# Nanobody design against dinitrogenase iron-molybdenum cofactor

Target, from Actinomycetaceae (possibly a single domain): MKLAIPVTPDGAVDHRWGRAHNVAVVDIADDDTVSSWDVHEVSWDELHDSGTHGAHHARIVRWLRENAVEAVIVNHCGQGMVNTMQKMGLLIVWDADGDAAVCVDAAVPRIREALQGDVAAG

Starting nanobody, numbered sequentially like the target: QVQLQESGGGLVQAGGSLRLSCAASGSTISDFFMGWYRQAPGKQRELVAVIFDEDADYADSVKGRFTISRDNAKNTVYLQMDSLRPEDTAVYYCNADGFKRRRADYWGQGTQVTVSS

In silico complex, binder last:
Amino acid sequence: MKLAIPVTPDGAVDHRWGRAHNVAVVDIADDDTVSSWDVHEVSWDELHDSGTHGAHHARIVRWLRENAVEAVIVNHCGQGMVNTMQKMGLLIVWDADGDAAVCVDAAVPRIREALQGDVAAG
Amino acid sequence: QVQLQESGGGLVQAGGSLRLSCAASGSTISDFFMGWYRQAPGKQRELVAVIFDEDADYADSVKGRFTISRDNAKNTVYLQMDSLRPEDTAVYYCNADGFKRRRADYWGQGTQVTVSS
């Protein structure tokens, strides 16, 4: 499964989802280990300032689609982007802070359980 | 399964206007990231406009001239094209992306837009 997490150059969670410069696409193997960690220079901090608010949301959505992202791990996120990601069927893990790899490892069991249909319904 | 049918293409003089329609069947468009793409001969298909919920985005080359909209009651997406230029000549494709756990990506067959000088 593929997760997205905004990261700082030092490997911490970037608290700015919509203005992140770098976002990691993390592939989680069936045994819940990280099989790849691919940092994308999305430059949303620069692109956010060059367009309308709605245009920026559409840009983020397309990126999430192109990378087959199923869940995002964030500190916080604006309500408009939350609404959009929820309509896309993405899972959102909140309040991530500190080391991004630690946040991913902590989030994996919750994400895995939520993606299972029976558990998600319960 | 979603089926998409474009209409409204044709021949128009530079500076003119056209409105493209994309009628969807098989599912409601409100659950989809809807878009218009275009492909000119010998070029790669490029994004023109996208709409999801109330949010729309446009390629820089069409900003201020094109407007994407949708009518959920008619299950239809529109592209209003104003101030058309010869470089807008292309086949225009409607796209529906059902972005859920299973990626679903649907395309129409396209409608030709030709802008003469």

All structures here are predicted, and every binding outcome is computed from their interfaces rather than measured.

## The binder's CDR loops

Q: What does D97E, in the binder's CDR3, do?

A: It underperforms the starting design in silico. Glutamate keeps the charge and reaches further, but neither design docks convincingly, so contacts offer no explanation.

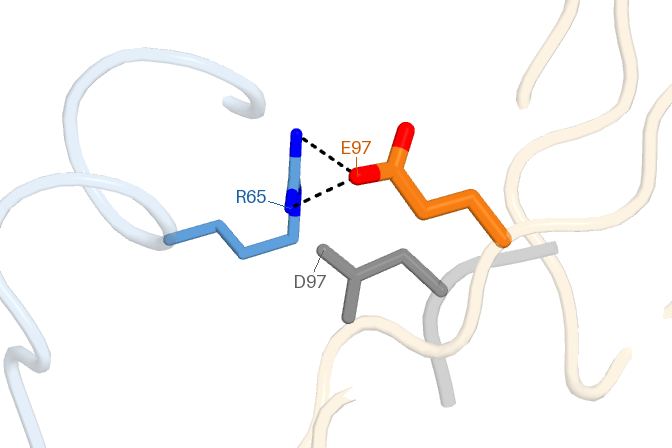
D97E with target Arg65; close-ups show the old side chain in gray, the new in orange and target residues in blue. The close-ups each come from a single predicted structure, whose polar contacts are dashed; the description keeps to bonds found in a majority of the models.

Q: How do D55N in CDR2 and R101G in CDR3 fare together?

A: Predicted binding is reduced. The pair removes a negative and a positive charge, and the binder's placement stays uncertain.

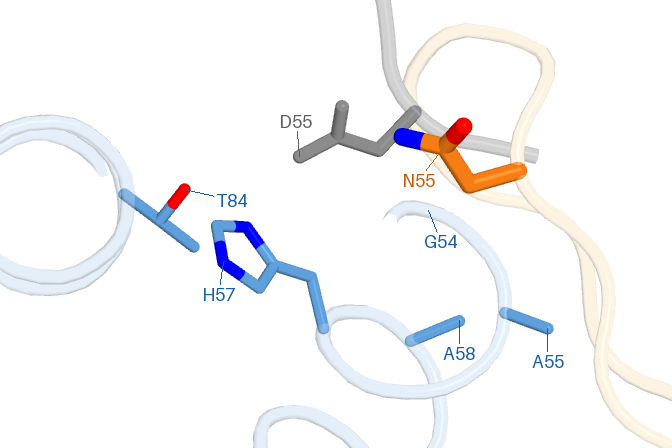
D55N with target Gly54, Ala55, His57, Ala58 and Thr84.

Q: What about F33D in CDR1 with D53E in CDR2?

A: This variant is predicted to bind more weakly. One acid replaces an aromatic ring and another lengthens, with no reliable complex to interpret.

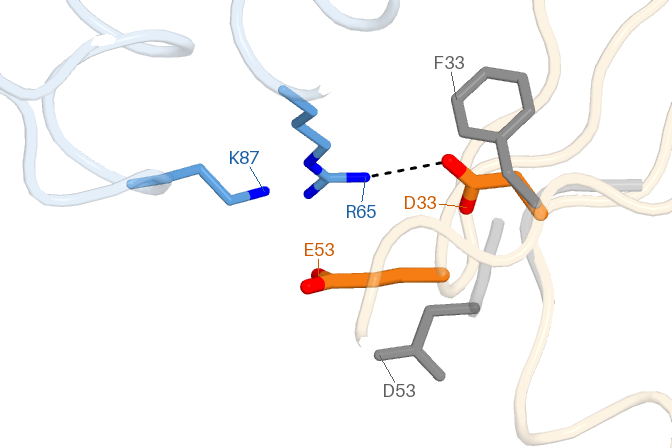
F33D and D53E with target Arg65 and Lys87, the old binder laid onto the new pose.

Q: What does R101G do alone?

A: It underperforms in silico. Removing this CDR3 side chain leaves the docking unresolved, so the cause is unclear.

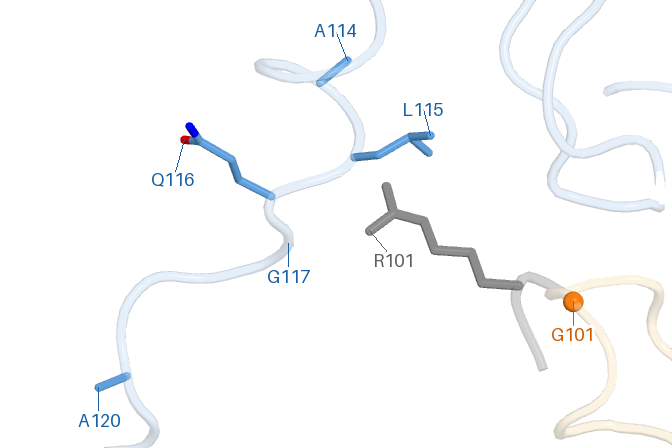
R101G with target Ala114, Leu115, Gln116, Gly117 and Ala120.

Q: What follows from F52Y and A56D, both in CDR2?

A: Weaker binding is predicted. The added hydroxyl and acid yield no dependable pose, and the starting design remains the template, the base for the next step.

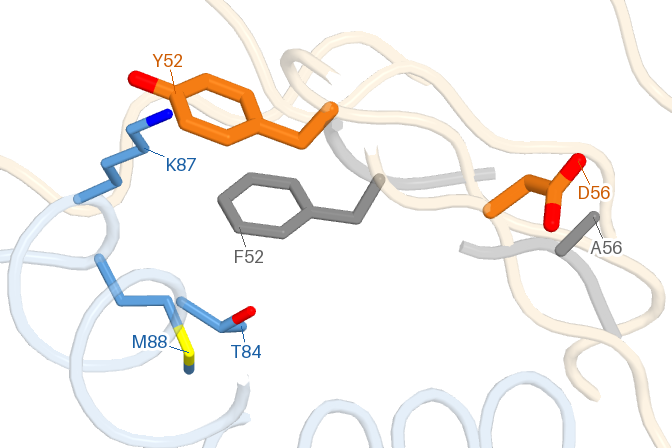
F52Y and A56D with target Thr84, Lys87 and Met88.

Q: How does F33L in CDR1 combine with R101G?

A: The pair outperforms the start in silico and becomes the template. A credible complex appears, with binder Leu33 against Val61 and Arg65 on a target helix, while binder Gly101 makes no lasting contact. Since R101G alone lost ground, F33L seems decisive, perhaps because leucine fits this greasy patch better than a bulky ring.

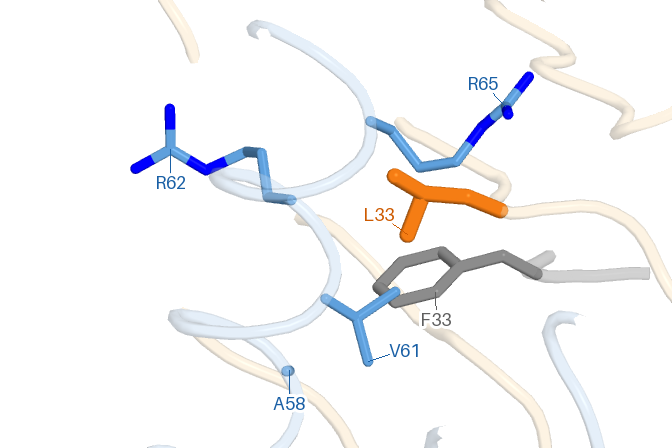
F33L with target Ala58, Val61, Arg62 and Arg65.

## CDR1, CDR2 and the target's helices

Q: What happens with D55I and A56G in CDR2?

A: Predicted binding is sharply reduced. In the template, binder Asp55 lies against target Gly54 and His57, and binder Ala56 grazes target Gly54, Ala55 and Ala58. The variant no longer docks reliably; lost polarity or a looser loop could be responsible.

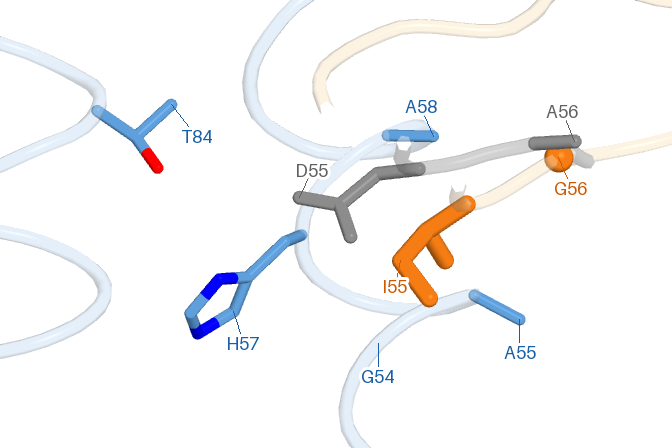
D55I and A56G with target Gly54, Ala55, His57, Ala58 and Thr84.

Q: What is the effect of F52Q in CDR2?

A: It underperforms by a wide margin in silico. Binder Phe52 nestles among target Val61, Thr84, Lys87 and Met88, whereas glutamine leaves the pose uncertain. A polar amide is probably a poor substitute for a ring on this largely nonpolar surface.

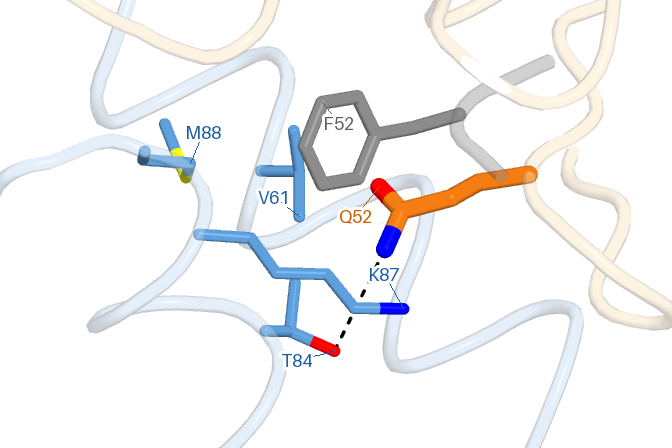
F52Q with target Val61, Thr84, Lys87 and Met88.

Q: How do L33M in CDR1 and A56V in CDR2 perform?

A: The variant is predicted to bind much more weakly. Binder Leu33's fit against target Val61 and Arg65 gives way to uncertain docking. Methionine may be too flexible, or valine may crowd the helix that binder Ala56 only brushes; this step cannot separate them.

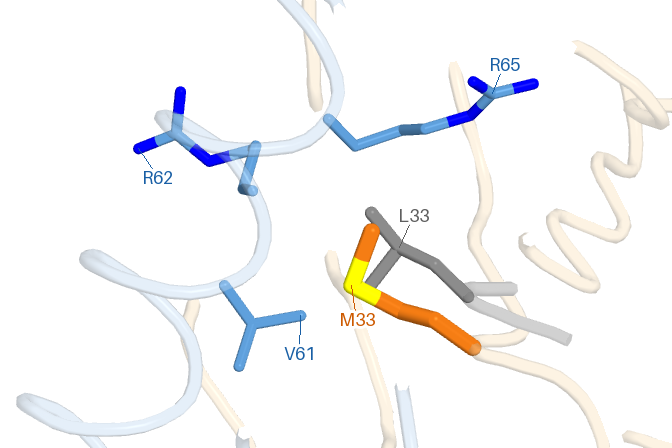
L33M with target Val61, Arg62 and Arg65.

Q: What comes of D57E in CDR2 with G98L in CDR3?

A: Predicted binding is essentially unchanged, and neither change is kept. Binder Asp57 rests on target Ala55; the longer glutamate reaches Ala58 and forms salt bridges with Arg59 and Arg62. Binder position 98 gains a backbone hydrogen bond to target Arg65, but binder Asp55 leaves target His57, which may offset the gains.

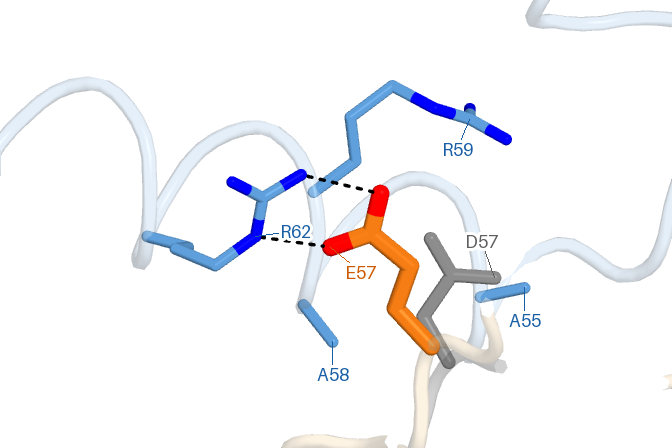
D57E with target Ala55, Ala58, Arg59 and Arg62.

## CDR3 and the region around target Arg65

Q: What does R103Q in CDR3 do?

A: It performs about the same in silico, so the template stands. Binder Arg103 hydrogen-bonds to the backbone of target Arg65 but also brings two positive charges close. Glutamine gives up both bond and repulsion, while binder Asp55 gains a hydrogen bond to target Thr84. These effects may roughly cancel.

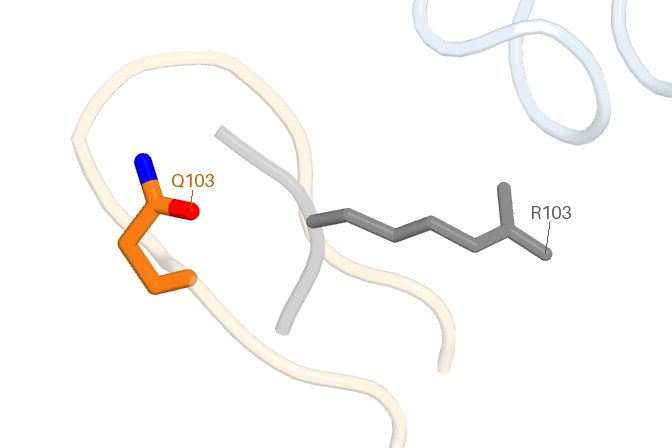
R103Q, the old binder laid onto the new pose, with no target residue close enough to draw.

Q: And F99Y, in the same loop?

A: Predicted binding is greatly improved, making this the template. Binder Phe99 lies against target Arg65 and Met88; tyrosine instead meets Glu70 in a target loop and hydrogen-bonds to it. Binder Asp97 also trades its salt bridge with target Arg65 for a backbone hydrogen bond. The added hydroxyl plausibly anchors CDR3 by giving the target's acid a donor.

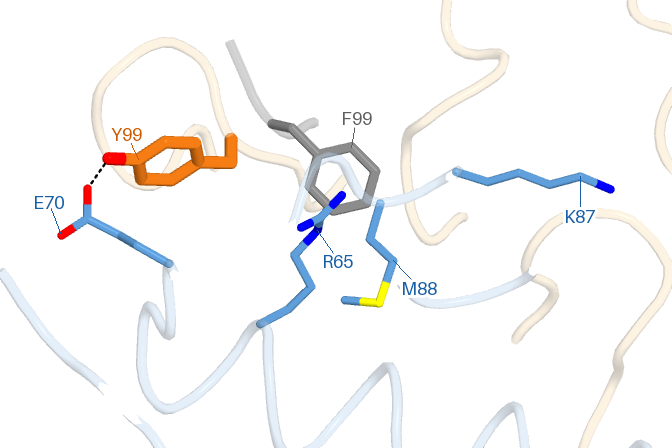
F99Y with target Arg65, Glu70, Lys87 and Met88.

## CDR2 and sites in the other loops

Q: What results from D55N with A56T in CDR2?

A: Much weaker binding is predicted. Binder Asn55 stays against target Gly54 and His57 and adds Ala58, but lacks aspartate's hydrogen bond to His57. Binder Thr56 skims the helix as alanine does, and binder Asp97 loses its backbone bond to target Arg65. The missing bonds may explain the drop.

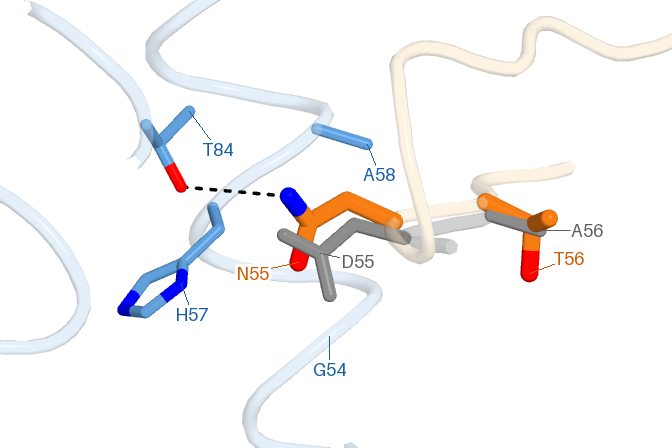
D55N and A56T with target Gly54, His57, Ala58 and Thr84.

Q: How does A56T fare alongside D105E in CDR3?

A: This pair is predicted to bind more tightly and becomes the template. Binder Thr56 still only brushes target Gly54, Ala55 and Ala58, and neither acid at binder position 105 holds a contact. Binder Arg103 now leans on target Arg65, so the benefit may be indirect, and neither change can claim it alone. Threonine's acceptability here points to D55N as the likelier problem in the previous step.

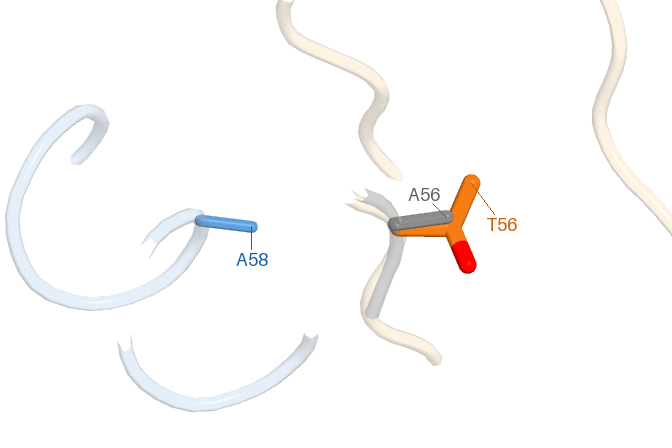
A56T with target Ala58.

Q: What about L33I in CDR1 with F52H in CDR2?

A: The variant underperforms heavily in silico. Binder Leu33 covers target Val61, Arg62 and Arg65, and binder Phe52 covers Val61, Thr84, Lys87 and Met88; after the changes, no trustworthy pose remains. Isoleucine's earlier branching or histidine's polarity could spoil this shared patch.

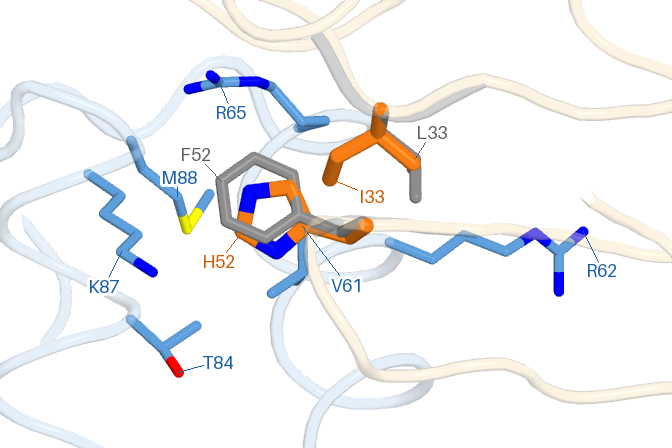
F52H and L33I with target Val61, Arg62, Arg65, Thr84, Lys87 and Met88, the variant laid onto the earlier design's pose.

## Binder position 99 and accompanying sites

Q: What happens with D57F in CDR2 and Y99F in CDR3?

A: Predicted binding is strongly reduced, and the docking becomes doubtful. The binder loses the hydroxyl that bonds to target Glu70, and a large ring replaces the small acid beside target Ala55. Both could contribute.

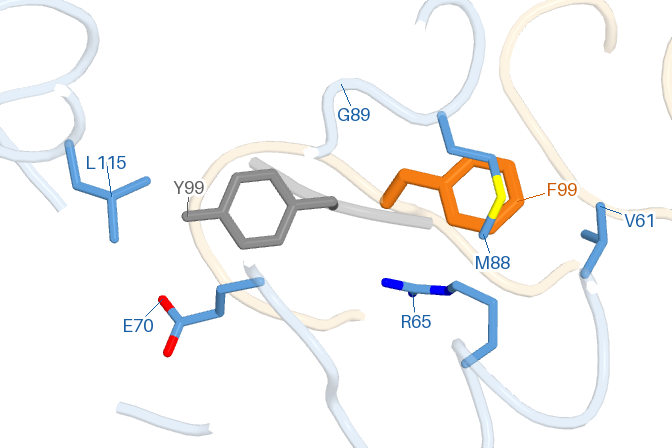
Y99F with target Val61, Arg65, Glu70, Met88, Gly89 and Leu115.

Q: How does Y99F fare with its neighbor G98M?

A: This variant is predicted to bind far more weakly. Binder Phe99 returns from target Glu70 to Arg65 and Met88, and binder Met98 finds no stable partner where glycine grazes Arg65. Binder Asp97 reverts from backbone bond to salt bridge with target Arg65, and binder Arg103 leaves target Glu66 and Ala68, though binder Asp55 gains target Ala58. This largely reverses the F99Y rearrangement, implicating the hydroxyl, although G98M may share the blame.

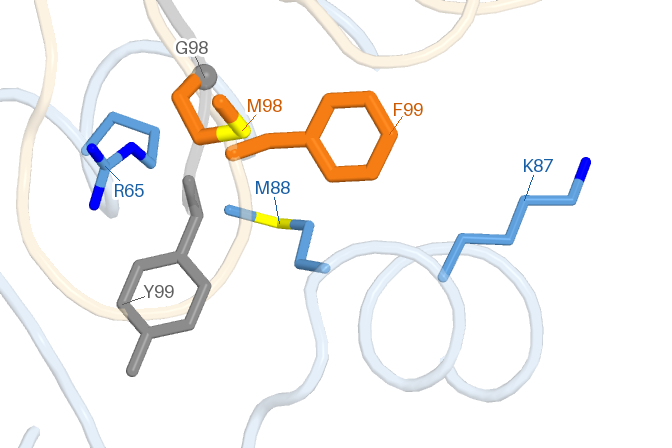
Y99F and G98M with target Arg65, Lys87 and Met88, the old binder laid onto the new pose.

Q: What do D97M and Y99W do in CDR3?

A: They underperform severely in silico. The template's links from binder Asp97 to target Arg65 and from binder Tyr99 to target Glu70 give way to an unresolved pose. Methionine removes an acid beside an arginine, and tryptophan is bulkier and lacks the hydroxyl, so either may be at fault.

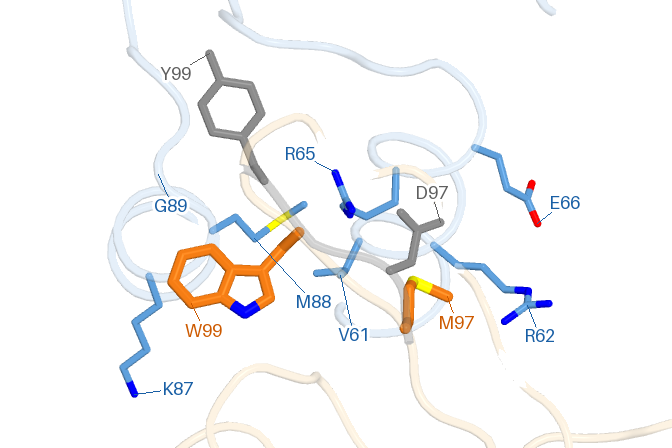
Y99W and D97M with target Val61, Arg62, Arg65, Glu66, Lys87, Met88 and Gly89.

## What the target wants from a binder

The best design overall carries F33L, A56T, F99Y, R101G and D105E. It far outperforms the start in silico, with a moderately confident predicted interface.

Final sequence: QVQLQESGGGLVQAGGSLRLSCAASGSTISDFLMGWYRQAPGKQRELVAVIFDEDTDYADSVKGRFTISRDNAKNTVYLQMDSLRPEDTAVYYCNADGYKGRRAEYWGQGTQVTVSS

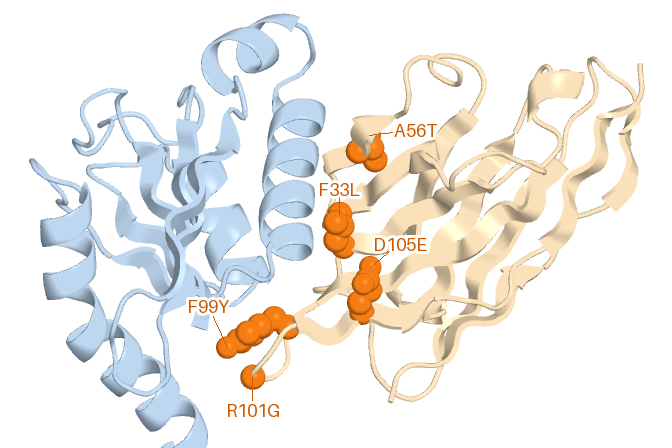
The final complex, with the target pale blue, the binder pale orange and side chains that differ from the start as orange spheres.

The predictions favor a nonpolar center, with binder Leu33 and Phe52 meeting at target Val61 and binder framework residue Leu47 against target Arg62. Around it they favor well-placed polar groups, most clearly binder Tyr99's hydroxyl for target Glu70, and probably binder Asp55 for target His57. Binder Asp53 adds a salt bridge to target Lys87. Target Arg65 is a hub, making backbone-mediated hydrogen bonds with binder Asp31, Asp97 and Arg103, although an earlier template tolerates glutamine at 103.

The predictions argue against a polar replacement for binder Phe52 and, less firmly because those changes come in pairs, against swapping Leu33 for methionine or isoleucine, neutralizing Asp55 or giving up Tyr99. Extra salt bridges to the target's arginines do not by themselves guarantee tighter predicted binding.